# Fitting a nanobody to the helical face of a pyrin domain

A lone phenylalanine stands out at this site, the only aromatic residue and the only one in a loop. The rest is helical surface, where glutamates and lysines mix with small hydrophobic patches. The target is a pyrin domain-containing protein from Durocryptodira, and the binder is a 124-residue nanobody (VHH).

Target sequence: MSRKTPTDVLLQGLEDLAEQDFKKFIHKLPEFVFDDKPSIPWSKLEKADRIDAARLLKEHYGQESAVAVAIKIFSTLNLNNSAVKLEQEKETGKKIQSDSDS

Starting nanobody: QVQLVESGGGLVQPGGSLRLSCAASGFTFSVYSMGWFRQDPGKEREFVAALSWFEGVPAYADSVKGRFTISRDNAKNTLYLQMNNPKPEDTAVYYCARVIRVLGYIDESRAKYWGQGTQVTVSS

The predicted pose of the binder on its target:
């Protein structure tokens, strides 16, 4: 099965981070406001690993928005290669069902 | 299912203004880049403007730069095109589309989420 779910895409993006970059990511989440939704409180993030973080983002923001939030935070942290890679996987995950007709 | 519905087209005089709207549904509007395209009869669709979901940075075709402004309202799931100082050569059917973040380029074979278009006619 070559197709990734939005949750798989998000988790892969977080797993690719070095530990120090993941810690920066986690500390940005309580400060992050997206689409008029309140941020995830620190109490839920304090001991979250990458699997927990992916789940919390999905539960809080929804599947599509969770990936988008991660991309924005990666860019804010100057993790630009990670942001570009995650954006490409976001678009590929959405486009596999639409195929390349022409 | 993804739906895009354009509105606001009509007849406008050169030097006037017109505002196009695109109502979006069936997807999380705020996390996708959007664009406007136009098509003259007998020609291929051409790029007009795009707005990235990421930082809200617009891109414009040279022919409309400084005259048209793309914007969005994520709370209303609506994309806009403000057409100031239109010229007769801006006459076309205008289409709203969900786009991949490649400014100035859309692969129509991959982008199947288009509206039905709205006619803009700029009197000569």

Numbering runs sequentially along each chain and follows no antibody scheme. All structures and binding effects here are computed, and none is measured. Each candidate is built from, and compared with, the best design so far, called the parent sequence. Mutations are always in the nanobody.

## 1. p.Phe54Val and p.Arg110Tyr

For the binder carrying p.Phe54Val and p.Arg110Tyr, predicted association with the target is strongly disfavored relative to the parent sequence. In CDR2, Phe54 rests against target Ile71, Lys72 and Ser75, and its backbone hydrogen-bonds to Lys72. Arg110 in CDR3 has no steady partner. Valine removes a ring and tyrosine removes a charge, but the candidate cannot be placed reliably on the target, so contacts do not explain the loss.

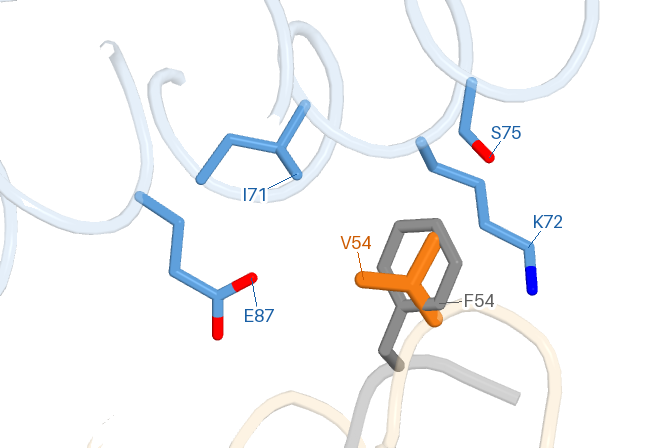
Close-up of p.Phe54Val, with the old side chain gray, the new one orange, and target Ile71, Lys72, Ser75 and Glu87 blue. In every panel, a dashed line is a polar contact in that particular model; the text follows the consensus of the predictions, so the two can differ.

## 2. p.Val31Phe and p.Ser109Arg

Introduced into the binder, p.Val31Phe and p.Ser109Arg give a computed affinity that is badly compromised. Val31 in CDR1 nestles against target Phe34 and Ala68, with a backbone hydrogen bond to target Lys90, while Ser109 in CDR3 makes no lasting contact. No dependable binding mode emerges. A phenyl ring may be too bulky for the valine's niche, though the added arginine could also contribute.

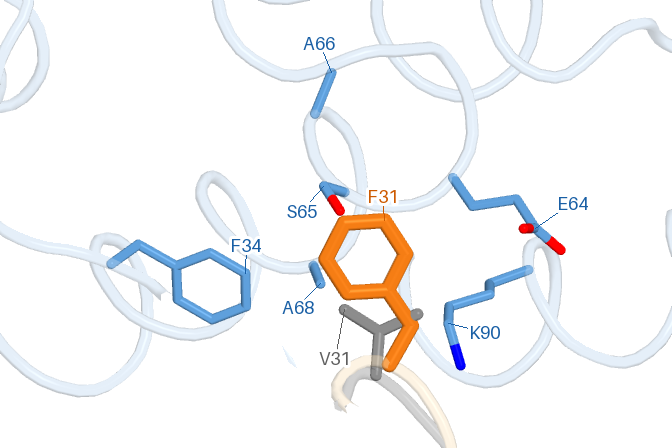
p.Val31Phe laid onto the parent pose, near target Phe34, Glu64, Ala68 and Lys90.

## 3. p.Tyr32Phe and p.Phe54Trp

Together, p.Tyr32Phe and p.Phe54Trp seem to diminish predicted affinity sharply. Tyr32 in CDR1 leans on target Glu64 and hydrogen-bonds to it, and phenylalanine has no hydroxyl to offer a carboxylate. Tryptophan meanwhile enlarges the ring beside target Ile71 and Lys72. Either change might be responsible, and the resulting complex is too uncertain to tell.

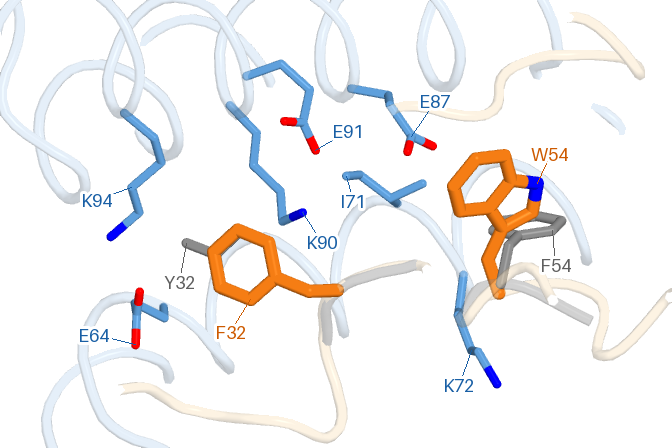
p.Tyr32Phe and p.Phe54Trp laid onto the parent pose, with target Glu64, Ile71, Lys72 and Lys90.

## 4. p.Arg101Lys and p.Arg110Lys

What p.Arg101Lys and p.Arg110Lys do to modelled binding is leave it about as it is. In CDR3, Arg101 forms a salt bridge with target Glu87, which Lys101 only grazes. Lys110 picks up contact with target Thr92, while the binder's Trp53 loses its packing against target Lys72. The gains and losses may cancel, suggesting that the salt bridge is dispensable. The parent sequence stays.

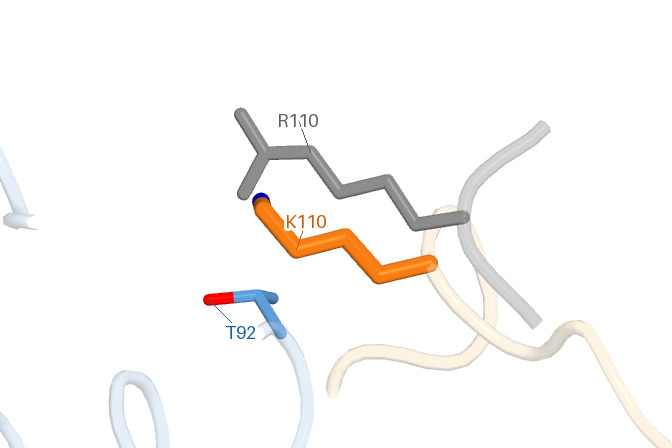
p.Arg110Lys beside target Thr92, with the old binder laid onto the new pose.

## 5. p.Val31Pro and p.Tyr32Glu

The variant with p.Val31Pro and p.Tyr32Glu is predicted to leave this binder far less able to bind the target. The original residues hydrogen-bond to target Lys90 and Glu64, respectively, and their replacements yield no trustworthy pose. Proline restricts the backbone and removes its amide hydrogen, while glutamate brings negative charge toward target Glu64. Either could plausibly unseat CDR1.

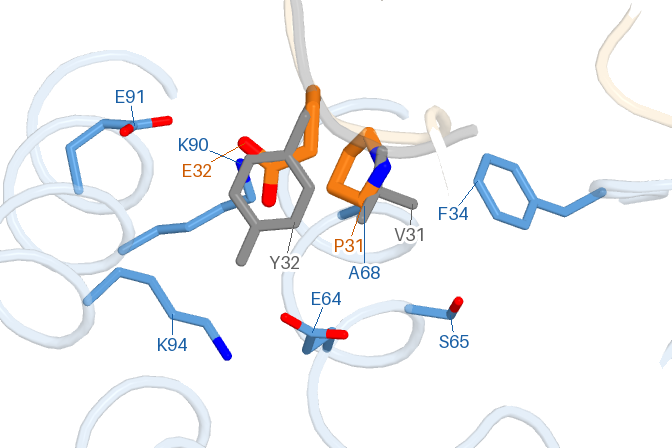
p.Val31Pro and p.Tyr32Glu laid onto the parent pose, near target Phe34, Glu64, Lys90 and Glu91.

## 6. p.Arg101Tyr and p.Arg110Tyr

For the binder carrying p.Arg101Tyr and p.Arg110Tyr, predicted association is strongly favored over the parent sequence. Tyr101 gives up the salt bridge and hardly reaches target Glu87, while Tyr110 settles against target Thr92. Two unchanged CDR3 residues gain packing, Leu103 against target Ser75 and Tyr105 against target Gln88.

Replacing two flexible cations with aromatic rings may help the whole loop lie against the helices. The credit belongs to the pair, especially as p.Arg110Tyr also appears in candidate 1. Both mutations carry forward into the new parent sequence.

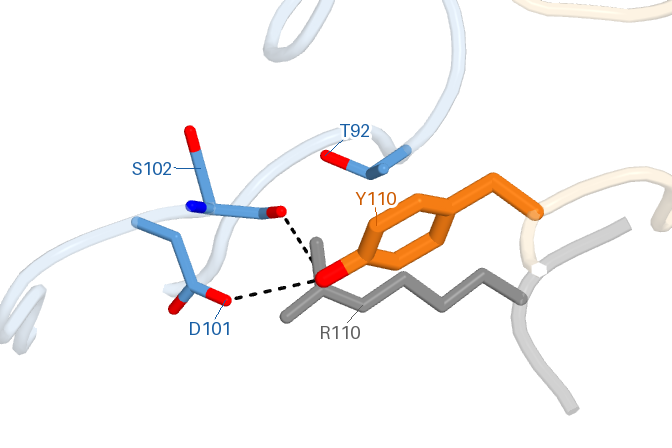
p.Arg110Tyr with target Thr92, Asp101 and Ser102, the old binder laid onto the new pose.

## 7. p.Trp53Leu and p.Phe54Val

Introduced together, p.Trp53Leu and p.Phe54Val give an expected affinity that is severely reduced. Trp53 in CDR2 covers target Ala68, Ile71 and Lys72 and hydrogen-bonds to target Glu87, with the binder's Phe54 packed alongside. Without the two rings, no convincing complex appears. Leucine offers neither the indole's broad face nor its hydrogen-bond donor, a plausible cause that this pair does not isolate.

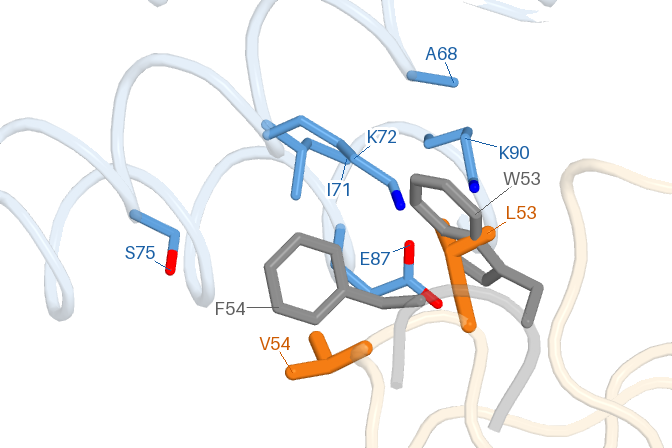
p.Trp53Leu and p.Phe54Val laid onto the parent pose, with target Ala68, Ile71, Lys72 and Glu87.

## 8. p.Ile100Leu and p.Tyr110Arg

The combination of p.Ile100Leu and p.Tyr110Arg seems to diminish computed affinity. Ile100 in CDR3 lies against target Gln88 and Glu91, whereas leucine, branching farther from the backbone, meets Glu87 and Gln88. The restored Arg110 still touches target Thr92, as tyrosine does. The cost may come from the shifted packing or from losing the ring's flat surface.

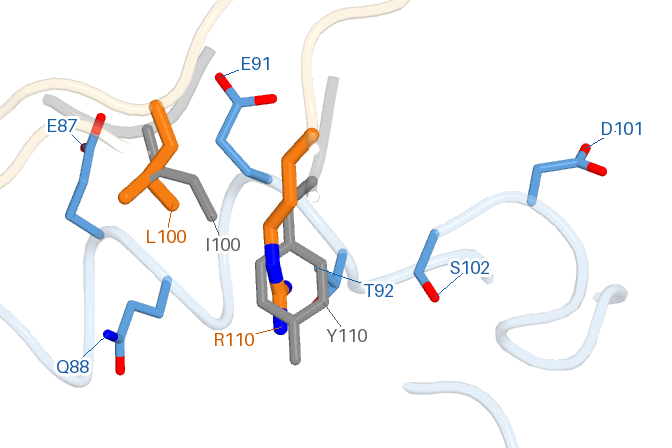
p.Ile100Leu and p.Tyr110Arg with target Glu87, Gln88, Glu91 and Thr92.

## 9. p.Phe27Gly and p.Tyr32Ser

What p.Phe27Gly and p.Tyr32Ser do to predicted binding is weaken it greatly. Phe27 in CDR1 only brushes target Glu64, while Tyr32 hydrogen-bonds to that glutamate and packs against both it and target Lys90. The candidate's placement is unresolved. Serine is probably too short to stand in for tyrosine, and glycine may loosen the loop.

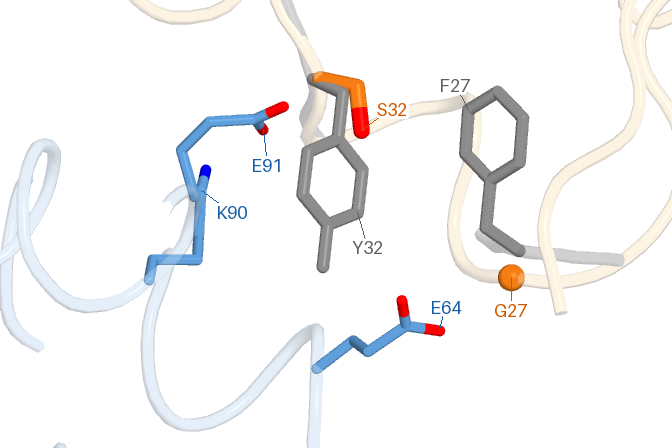
p.Phe27Gly and p.Tyr32Ser laid onto the parent pose, near target Glu64, Lys90 and Glu91.

## 10. p.Thr28Gln and p.Tyr32Arg

The variant with p.Thr28Gln and p.Tyr32Arg is expected to leave this binder about as able to bind as before. Thr28 in CDR1 holds target Glu64 through packing and through backbone and side-chain hydrogen bonds, whereas Gln28 bonds to target Ser65. Arg32 forms salt bridges with target Glu64 and Glu91 and bonds to the backbone of target Lys90, but sits near that lysine's positive charge. The binder's Tyr110 also gains a hydrogen bond to target Glu91.

The new attractions appear to balance the repulsion and the lost contacts. Neither mutation is kept.

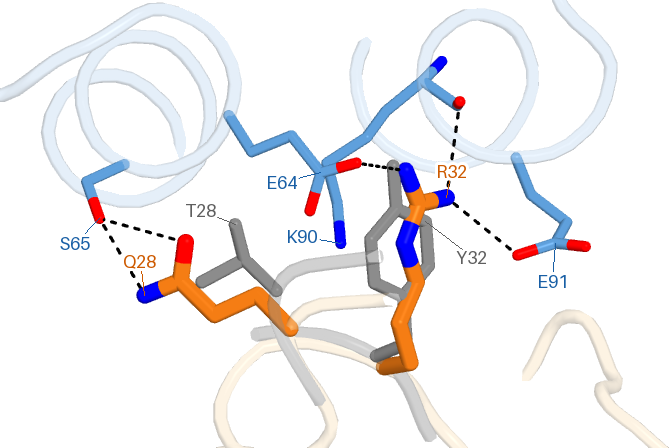
p.Thr28Gln and p.Tyr32Arg with target Glu64, Ser65, Lys90 and Glu91.

## 11. p.Thr28Met and p.Tyr32Ser

For the binder carrying p.Thr28Met and p.Tyr32Ser, modelled association is disfavored relative to the parent sequence. Met28 still leans on target Glu64 and Ser32 scarcely reaches target Lys90, so both positions lose their hydrogen bonds to the glutamate. Packing also disappears between Val31 and target Glu64, and between Phe54 and target Ser75. Unlike in candidate 10, no new polar contacts compensate, which may explain the difference.

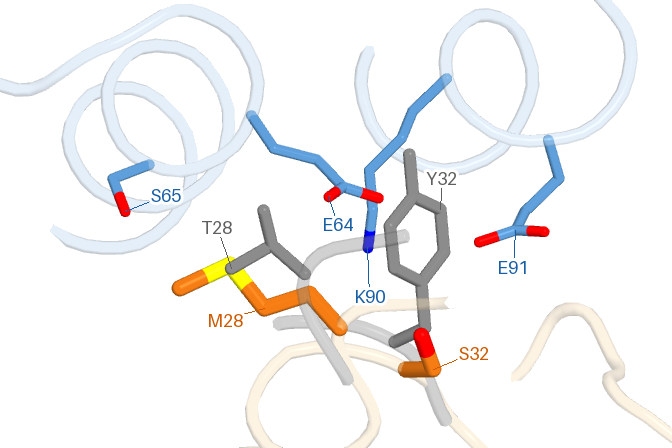
p.Thr28Met and p.Tyr32Ser with target Glu64, Ser65, Lys90 and Glu91.

## 12. p.Val31Ile and p.Phe54Val

Introduced into the binder, p.Val31Ile and p.Phe54Val give a predicted affinity that is improved. Ile31 keeps the parent's packing against target Glu64 and Ala68 and its backbone bond to target Lys90. Val54 gives up the ring's contacts with target Ile71, Lys72 and Ser75 and makes a backbone hydrogen bond to Lys72. The binder's Thr28 retains only its side-chain bond to target Glu64, and its Lys112 no longer lies near the like-charged target Arg3.

These contacts do not readily explain the gain, since the same charge relief occurs in candidates 8, 10 and 11. Isoleucine may simply fill its niche better. With p.Phe54Val also present in two heavy losses, its effect probably depends on the accompanying changes. Both mutations join the parent sequence.

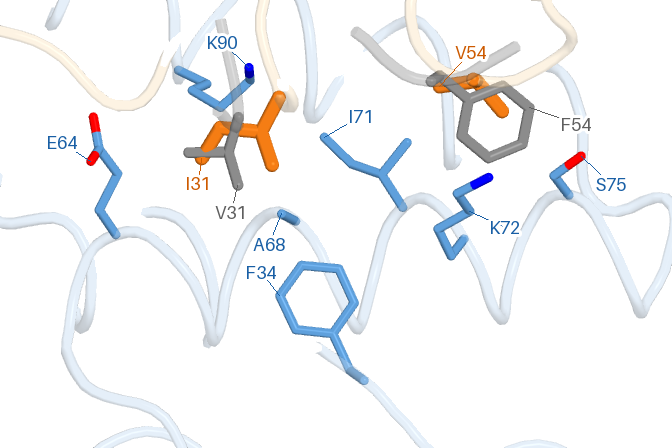
p.Val31Ile and p.Phe54Val with target Phe34, Glu64, Ala68, Ile71, Lys72 and Lys90.

## 13. p.Leu103Asp and p.Tyr105Asn

Together, p.Leu103Asp and p.Tyr105Asn seem to cut modelled affinity steeply. In CDR3, Leu103 rests on target Ser75 and Asn80, and aspartate keeps only Asn80, adding a hydrogen bond. Tyr105 covers target Val84 and Gln88 and bonds to the latter, whereas asparagine finds no stable partner. The binder's Tyr32 also loses packing against target Glu64. One new polar bond apparently cannot repay so much lost nonpolar contact.

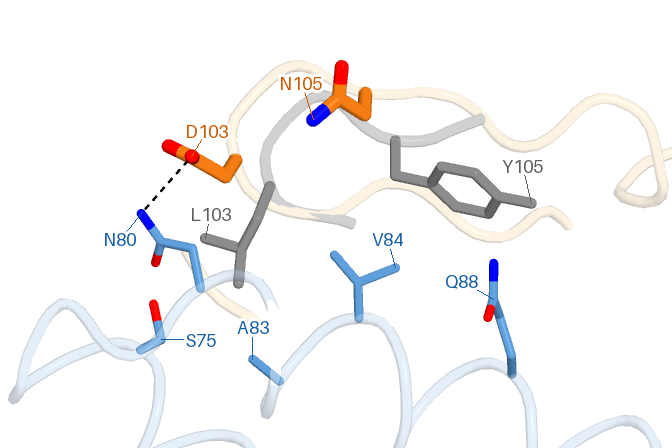
p.Leu103Asp and p.Tyr105Asn with target Ser75, Asn80, Val84 and Gln88.

## 14. p.Thr28Asn and p.Tyr110Leu

What p.Thr28Asn and p.Tyr110Leu do to computed binding is weaken it. Asn28 loses threonine's hydrogen bond and merely skims target Glu64 and Ser65. Tyr110 bonds to the backbone of target Glu91 and packs against target Thr92, while Leu110 makes only a backbone bond to target Lys95. Contacts are lost in both CDR1 and CDR3, and either loss could matter.

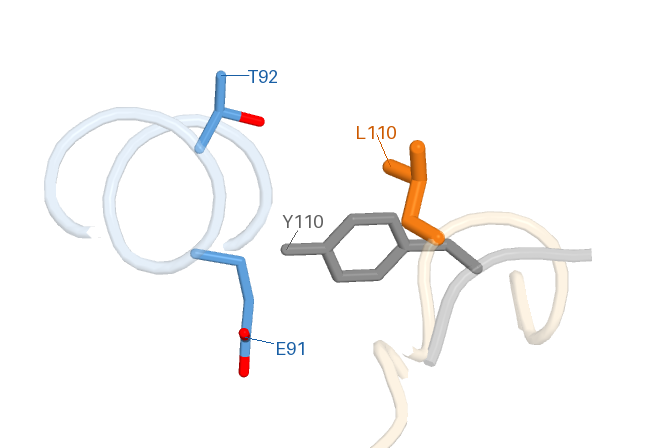
p.Tyr110Leu beside target Glu91 and Thr92.

## 15. p.Val54Ile and p.Tyr105Glu

The variant with p.Val54Ile and p.Tyr105Glu is predicted to leave this binder much less able to bind. Ile54 keeps the backbone bond to target Lys72 and adds contact with target Ile71. Glu105, however, lets go of target Val84 and Gln88, the nanobody shifts, and its Leu103 leaves target Ser75. The glutamate is the likelier cause, as it replaces a well-seated ring with negative charge near an already acidic helix.

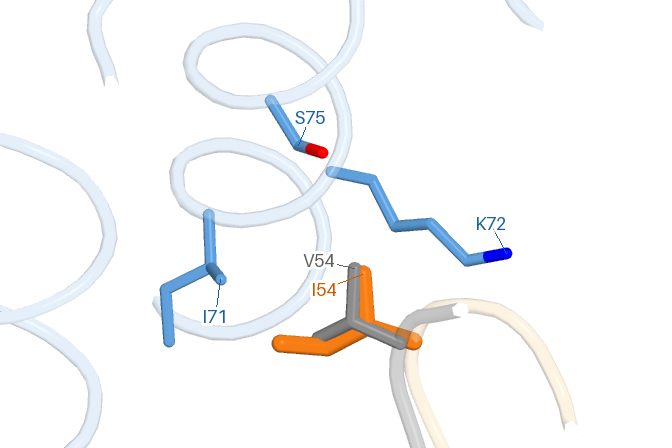
p.Val54Ile with target Ile71, Lys72 and Ser75.

## 16. p.Val54His and p.Tyr105Trp

For the binder carrying p.Val54His and p.Tyr105Trp, predicted association is heavily disfavored relative to the parent sequence. Histidine puts a polar ring near target Lys72, and tryptophan trades the hydroxyl for extra bulk near target Val84 and Gln88. No credible docking results, so the cause stays open, though aromatic character alone may not suffice at binder position 105.

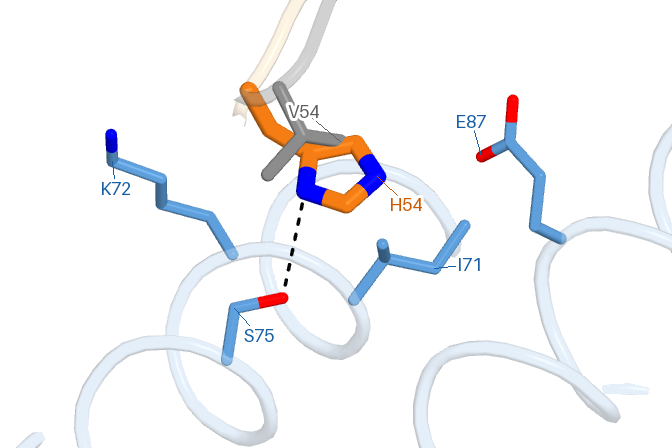
p.Val54His with target Ile71, Lys72, Ser75 and Glu87.

## What this target wants from a binder

The best design overall is candidate 12, which carries p.Val31Ile, p.Phe54Val, p.Arg101Tyr and p.Arg110Tyr. It is predicted to bind far better than the starting nanobody, and its interface is modelled with confidence.

Final nanobody: QVQLVESGGGLVQPGGSLRLSCAASGFTFSIYSMGWFRQDPGKEREFVAALSWVEGVPAYADSVKGRFTISRDNAKNTLYLQMNNPKPEDTAVYYCARVIYVLGYIDESYAKYWGQGTQVTVSS

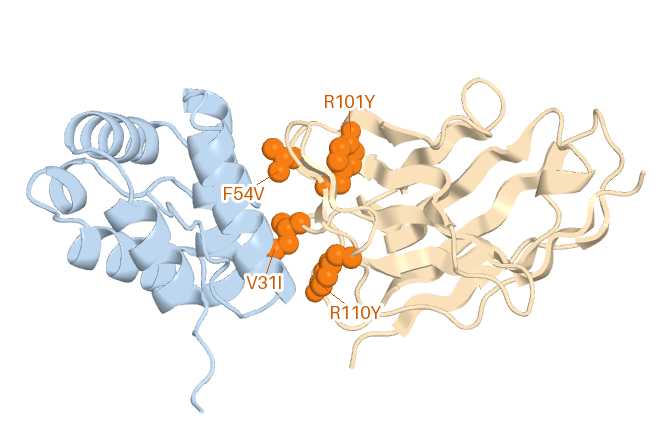
The whole final complex, with the target pale blue, the binder pale orange and the side chains that differ from the start as orange spheres.

In CDR1, the predictions favor hydrogen-bond donors facing target Glu64, supplied by Thr28 and Tyr32, with Gln28 plus Arg32 as a comparable alternative. Position 31 does best with a branched aliphatic side chain against target Ala68. In CDR2, they favor keeping Trp53, which covers the patch around target Ile71 and bonds to target Glu87. Position 54 can manage without a ring, at least alongside Ile31 and the new tyrosines.

In CDR3, the predictions favor hydrophobic side chains and tyrosines: Ile100 against target Gln88 and Glu91, Leu103 against Ser75 and Asn80, Tyr105 against Val84 and Gln88, and Tyr110 against Thr92. The binder's Tyr101 belongs to the favored combination despite little direct contact. Its Val102 packs against target Val84 and Glu87, its Arg98 forms a salt bridge with target Glu91, and its Lys112 bonds to that glutamate's backbone, though no candidate varies these three.

The predictions disfavor designs that strip donors from around target Glu64 without compensation, put proline or phenylalanine at binder position 31, shrink Trp53, or place short polar or acidic residues at 103 and 105. All of these preferences come from paired mutations, so each is best read in the context of its partner.